The target, a Pseudomonas prophage protein or one domain of it: MDNESLLVHACESLASASIMTSDIAAYVDSPQRQTILAIQQIIMLAELAVNRVLDNVEGTRTPAHS

The starting binder, a 122-residue nanobody: QVQLQESGGGSVQAGGSLKLSCAASGRSFRTYIVGWFRQAPGQDREFVATILRLGGAYYADSVKGRFTISRDNAKNTGYLQMNSLKPEDTAVYYCAAGKLSGIRTPDGYEYWGQGTQVTVSS

Predicted starting complex, target first:
Amino acid sequence: MDNESLLVHACESLASASIMTSDIAAYVDSPQRQTILAIQQIIMLAELAVNRVLDNVEGTRTPAHS
Amino acid sequence: QVQLQESGGGSVQAGGSLKLSCAASGRSFRTYIVGWFRQAPGQDREFVATILRLGGAYYADSVKGRFTISRDNAKNTGYLQMNSLKPEDTAVYYCAAGKLSGIRTPDGYEYWGQGTQVTVSS
């Protein structure tokens, strides 16, 4: 499996987790809501990092075979 | 450097259907989340639908069951099928692309189309 495909799957997993935590936060009261939103922030920071690596792989990847 | 261009807007009677297209150029759509927003006069942009890179779809409650978002990465195109249209669906519809999971707000999207008008008459 190539690195771009791995990173796309990782981004999708992180995005899905972030969306699920956001959706659950609407049904949970404080202080548990605050904990859920903090978890979402951690996930979003990881998502930003993985997206940055994906951008670098996209920009340097060549489809040509050597 | 993704450029987005919407098409397929127009006028229909209530109960009718329209299919919007969002053609991307410059770079592949494959790594982007694609969203649709709409803006009625005097209101802020409202989330309509989003499709993730691998096909997970999310909808606003007001359109759920009536609208279907899809994508064709080979054609670099996103779609919004709008069925059972209501006068309250009247708005300018915007296609957007981004990489952030804040899918329900405009801030999560980096690239935007120019908008296409949808008008639903009673």

The site lay mainly on two helical stretches of the target, Glu4 to Asp23 and Met44 to Glu58, which mix acidic and hydrophobic side chains. Numbering is sequential along each chain, with no antibody scheme. All structures and changes in binding were predicted computationally, and none was confirmed by measurement.

The first variant was L52V in CDR2, where Leu52 rested against target Glu12 and Ile19. The complex was predicted to be far less stable than with the starting design, the initial baseline. No reliable pose emerged, but the shorter, beta-branched valine may have failed to span that surface.

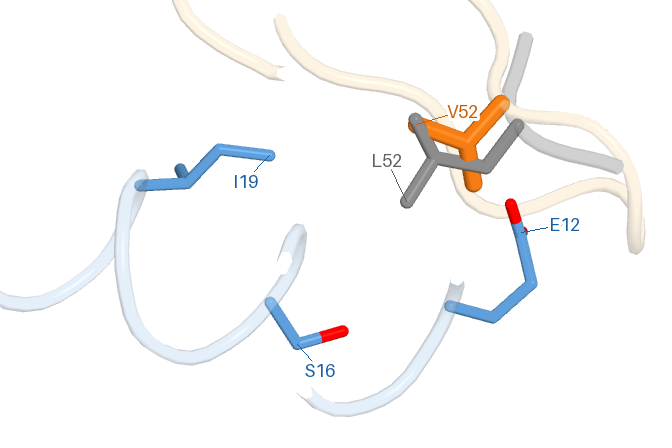
L52V beside target Glu12, Ser16 and Ile19, with the old side chain gray, the new one orange and target residues blue. In every panel, a dashed line is a polar contact in that particular model; the text follows the consensus of the predictions, so the two can differ.

In L100T+I103Q, the CDR3 leucine had grazed target Glu47 and Leu48, and the isoleucine had covered target Ile19. The target was expected to be bound worse than by the baseline. Thr100 remained marginal and Gln103 still met target Ile19, so the loss of hydrophobic surface at either position could have been responsible.

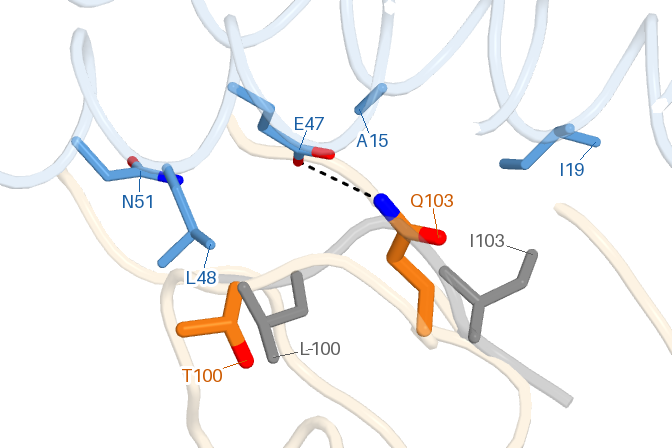
L100T+I103Q with target Ala15, Ile19, Glu47, Leu48 and Asn51.

T31W+K99N+R104F changed a threonine touching target Leu54 and Glu58, a lysine paired with target Asp55 and Glu58, and an arginine paired with target Asp23. Together they greatly impaired predicted binding. The binder could not be placed reliably, perhaps because removing two positive charges suited this acidic site poorly, or because tryptophan crowded it.

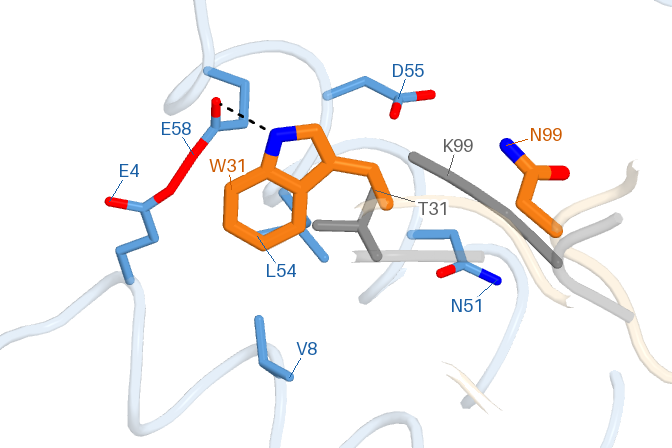
T31W and K99N near target Asn51, Leu54, Asp55 and Glu58.

G102L added a side chain at a CDR3 position with no steady target contact. The modelled complex was more stable, and this became the baseline. Leu102 lay against target Met44, plausibly burying additional hydrophobic surface. Binder Arg53 also gained a hydrogen bond to target Asn51, while binder Arg27 lost its salt bridge to target Glu58.

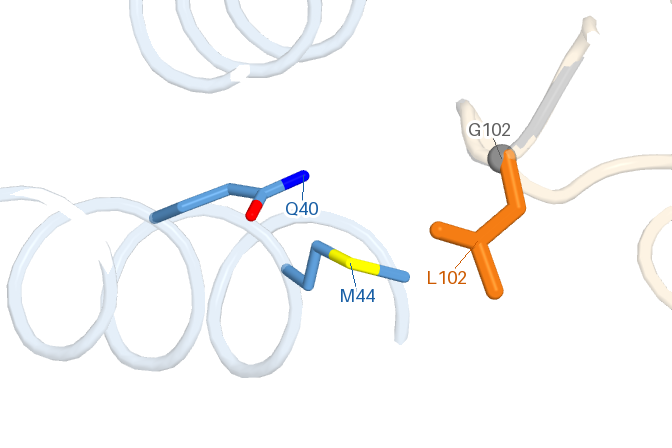
G102L beside target Gln40 and Met44.

Next came L54A+A57T+K99R. The leucine had touched target Val8, His9 and Glu12, the alanine nothing consistently, and the lysine target Asn51 and Asp55. The target was predicted to be bound far worse. Binder Ala54 retained only target Glu12, Thr57 found no partner, and Arg99 kept the lysine's contacts. The lost packing may have mattered, but no single replacement could be blamed.

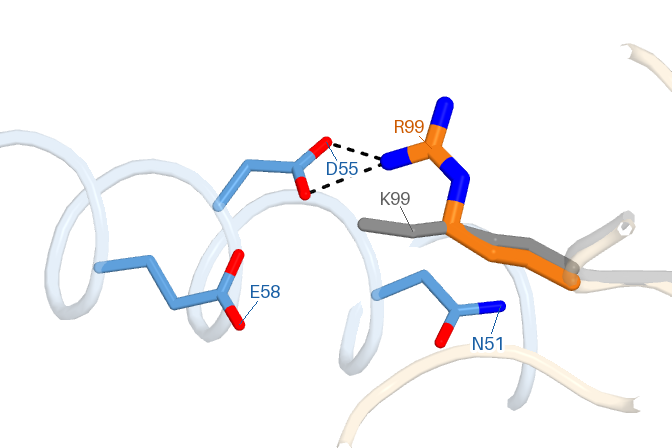
K99R with target Asn51, Asp55 and Glu58.

R53K+S101G replaced an arginine contacting target Val8, Cys11, Glu12 and Asn51, and a serine that touched target Ala15 and hydrogen-bonded to target Ser18 and Glu47. The pair improved computed binding and was carried forward. Lys53 kept the arginine's partners, Gly101 kept only a backbone hydrogen bond to target Glu47, and binder Leu100 settled against that glutamate. Glycine may have let the loop fit more closely, though neither replacement was tested alone.

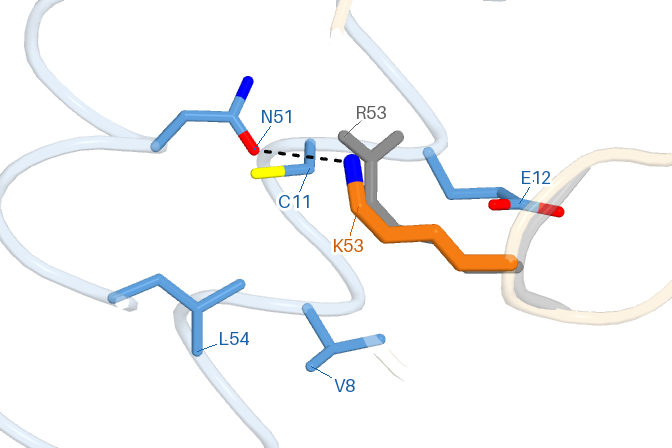
R53K among target Val8, Cys11, Glu12, Asn51 and Leu54.

L54A+K99R+R104Y altered the leucine on target Val8, His9 and Glu12 and the residues salt-bridged to target Asp55 and Asp23. Predicted stability was about the same, so the baseline stayed. Ala54 again shed contacts and Arg99 preserved its bridge, while Tyr104 lay across target Ile19, Ser22 and Asp23, hydrogen-bonding to the last. Gains and losses may have cancelled.

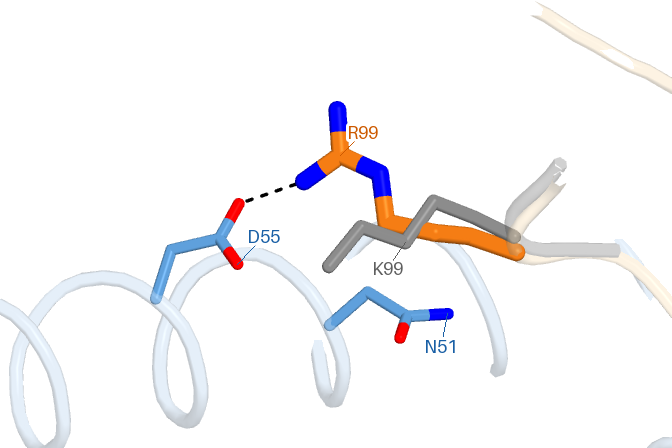
K99R beside target Asn51 and Asp55.

L52I+G56D+I103W involved the leucine on target Glu12, Ala15 and Ile19, a glycine skimming target Glu12, and the isoleucine on target Ile19. The target was expected to be held far more weakly, and no dependable pose was found. Beta-branching at 52, charge repulsion at 56 and bulk at 103 were all possible causes.

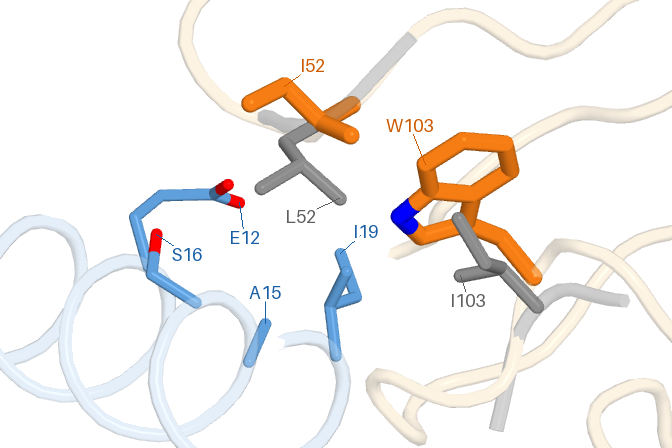
L52I and I103W with target Glu12, Ala15, Ser16 and Ile19.

Before R30F+Y58E+G101A, the arginine only brushed target Glu4 and Glu58, the tyrosine leaned on target Ile19, and the glycine bonded to target Glu47. The combination severely weakened modelled binding. Phe30 reached target Glu4 and Val8, and Ala101 target Ala15 and Ile19, but binder Lys53 and Arg104 lost their links to target Asn51 and Asp23. The added methyl may have displaced CDR3, or the new glutamate may have been unwelcome against target Ile19.

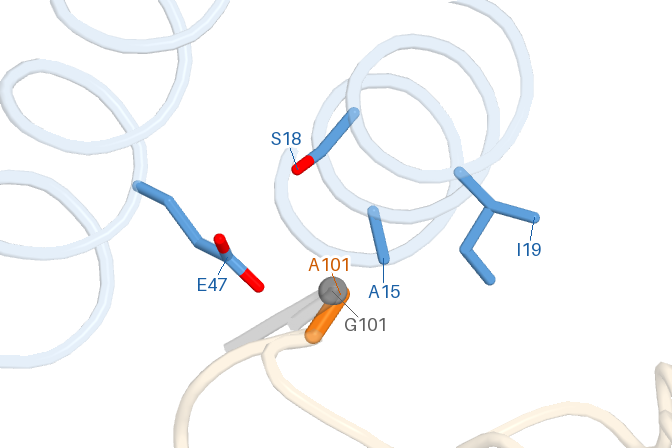
G101A with target Ala15, Ser18, Ile19 and Glu47.

L52E put an acid in place of the leucine covering target Glu12, Ala15 and Ile19. The computed complex was far less stable. Glu52 hydrogen-bonded to target Ser16, but it gave up the hydrophobic partners and sat close to target Glu12, which probably repelled it.

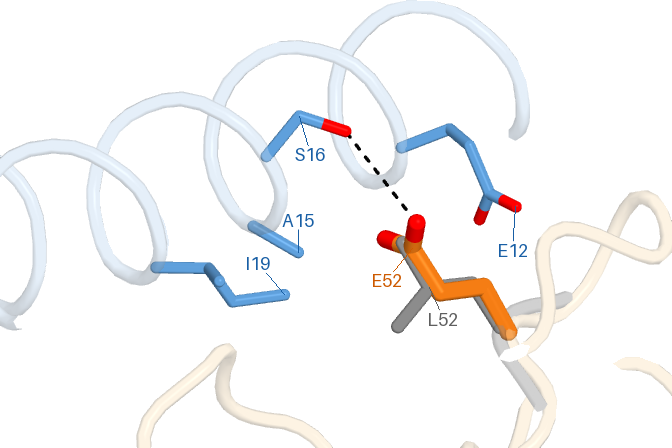
L52E beside target Glu12, Ala15, Ser16 and Ile19.

L54A+Y58H shortened the leucine on target Val8, His9 and Glu12 and swapped the ring on target Ile19. The target was predicted to be bound about as well as by the baseline. His58 maintained the ring contact and Ala54 kept only target Glu12, suggesting that the leucine's extra packing was dispensable.

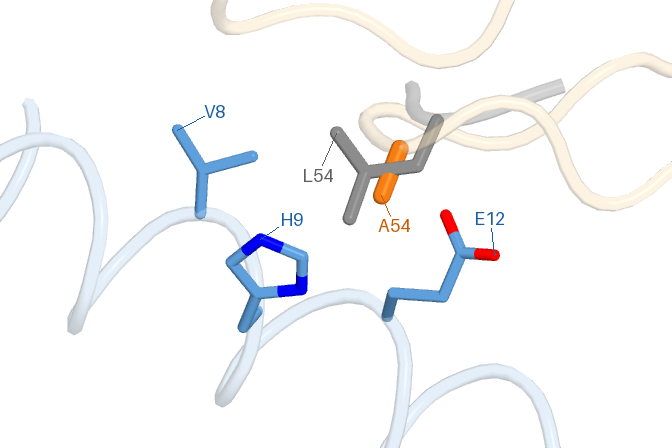
L54A with target Val8, His9 and Glu12.

G55N replaced a CDR2 glycine that scarcely reached target Glu12. It had essentially no effect on predicted binding. Binder Gly56 gained a backbone hydrogen bond to that glutamate, but Asn55 remained peripheral, probably with little to grip.

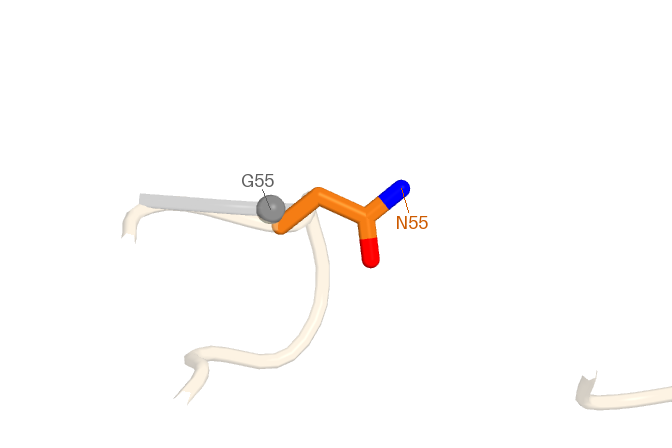
G55N, with no target residue near enough to be drawn.

S28K+Y58H changed a CDR1 serine at the edge of target Glu58 and the tyrosine on target Ile19. The modelled complex was about equally stable. Lys28 met target Glu58 and hydrogen-bonded to the backbone of target Asp55, while His58 kept the ring contact. The lysine's new interactions may have been too exposed to add much.

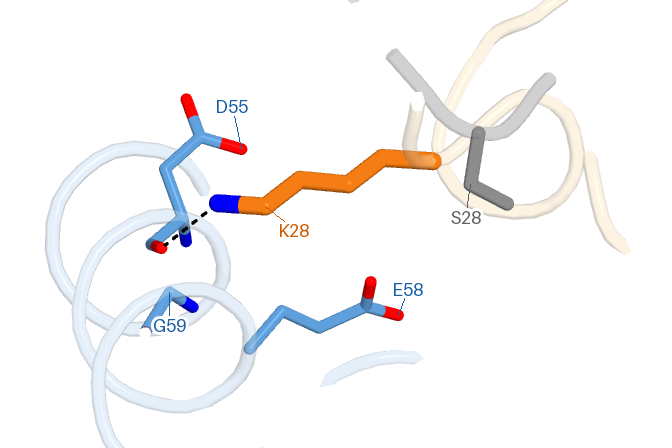
S28K near target Asp55, Glu58 and Gly59.

Y58G+G101L removed the ring from target Ile19 and enlarged the glycine bonded to target Glu47. The target was expected to be bound far worse. With no trustworthy pose, either lost packing at 58 or crowding at 101 remained plausible.

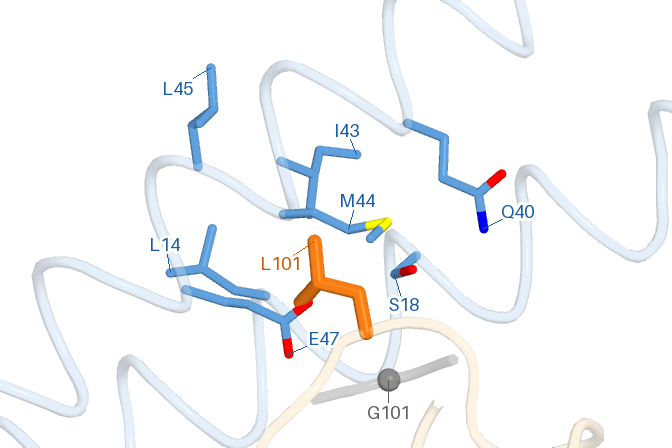
G101L laid onto the earlier design's pose, near target Leu14, Ser18, Ile43, Met44 and Glu47.

S28K+L54A+R104Y revisited the serine near target Glu58, the leucine on target Val8, His9 and Glu12, and the arginine paired with target Asp23. This set improved predicted binding and became the baseline. Lys28 now formed a salt bridge with target Glu4, Tyr104 covered target Ile19 and Ser22 and hydrogen-bonded to Asp23, and the backbones of binder Ala54 and Gly56 held target Glu12. Each replacement had appeared in a neutral variant, so the benefit probably depended on the combination.

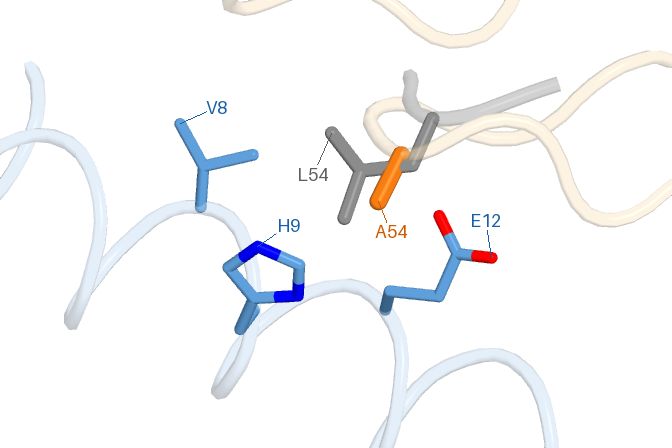
L54A beside target Val8, His9 and Glu12.

Y58D+Y111R replaced two tyrosines, the first on target Ile19 and the second without a steady contact. The complex was computed to be far less stable. Asp58 hardly reached target Ile19 and Arg111 found no partner. Trading a ring for an acid beside a hydrophobic residue seemed the likelier cause, although it was not isolated.

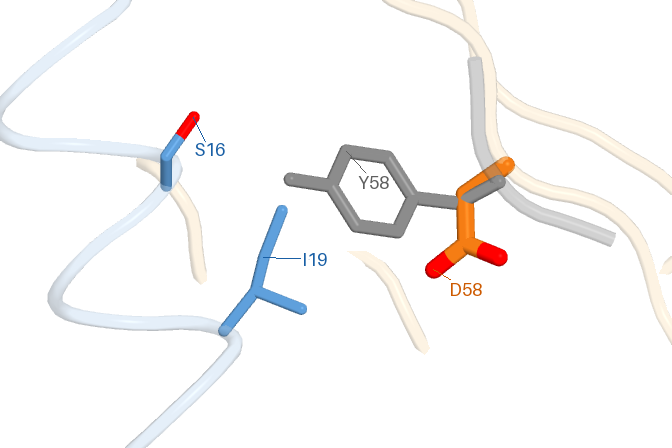
Y58D with target Ser16 and Ile19.

In Y58H+K99R+E110D, the tyrosine had touched target Ile19, the lysine target Asn51 and Asp55, and the glutamate nothing steadily. The target was predicted to be bound about as well as before. His58 and Arg99 kept those partners and Asp110 gained none, as might be expected of conservative replacements.

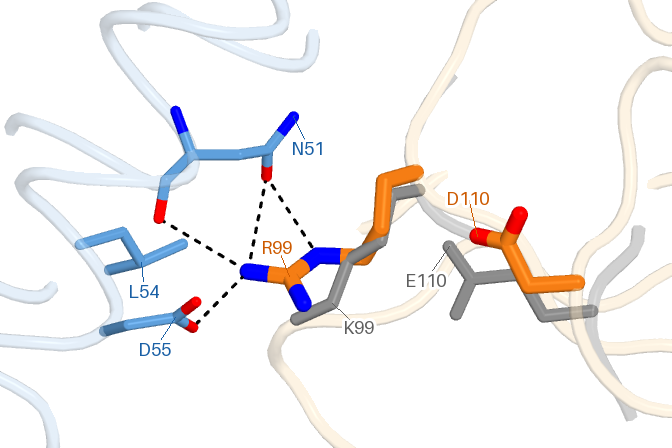
K99R and E110D with target Asn51, Leu54 and Asp55.

Y58H+K99R made the same changes opposite target Ile19, Asn51 and Asp55 while leaving binder Glu110 alone. Modelled binding was essentially unchanged. Those contacts persisted, suggesting that either ring and either positive side chain could serve.

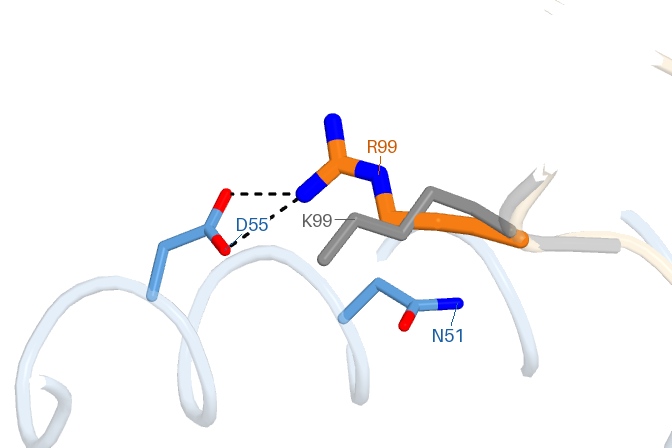
K99R near target Asn51 and Asp55.

K28Y+Y58R replaced the lysine contacting target Glu4 and Glu58 and the tyrosine on target Ile19. The predicted complex was less stable. Tyr28 lay against target Glu58 and Gly59, while Arg58 stayed on target Ile19 and paired with target Asp23. That new salt bridge apparently did not repay losing the ring, the bridge to target Glu4, or both.

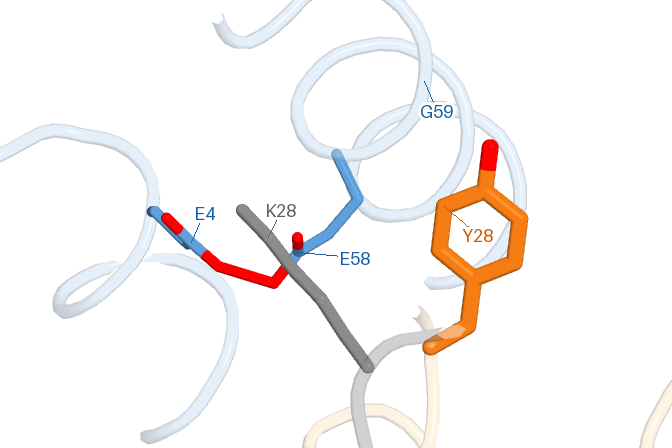
K28Y beside target Glu4, Glu58 and Gly59.

The best design carried S28K+R53K+L54A+S101G+G102L+R104Y and was predicted to bind far better than the start, with a confidently modelled interface: QVQLQESGGGSVQAGGSLKLSCAASGRKFRTYIVGWFRQAPGQDREFVATILKAGGAYYADSVKGRFTISRDNAKNTGYLQMNSLKPEDTAVYYCAAGKLGLIYTPDGYEYWGQGTQVTVSS

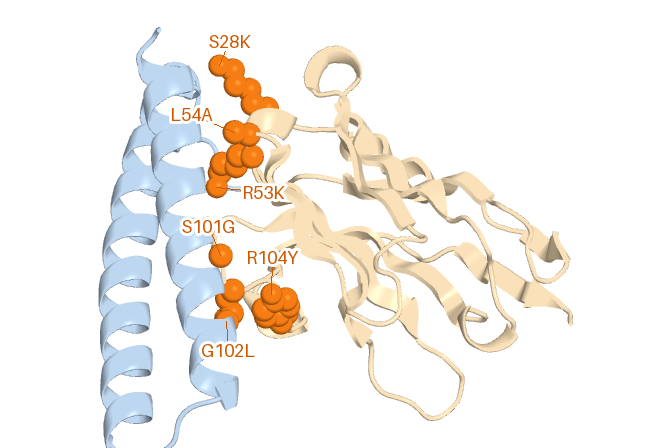
The final complex, with the target pale blue, the binder pale orange and side chains that differ from the start as orange spheres.

Overall, the predictions favored covering target Ala15 and Ile19 with hydrophobic or aromatic side chains: binder Leu52, Ile103, tyrosine or histidine at 58 and, in combination with Lys28 and Ala54, Tyr104. Around that patch, they favored positive charges opposite the acids, with binder Lys28 at target Glu4 and lysine or arginine at 99 facing target Asp55. The CDR2 backbone held target Glu12, where alanine at binder position 54 sufficed. Binder Gly101 was favored together with Lys53, and Leu102 helped as a single replacement, although its contact with target Met44 was not steady in the final model.

The predictions argued against valine or glutamate at binder position 52. On the weaker evidence of combined replacements, they also disfavored acids or glycine at 58, hydrophobic side chains at 101, making both 100 and 103 polar, and stripping the positive charge from 99.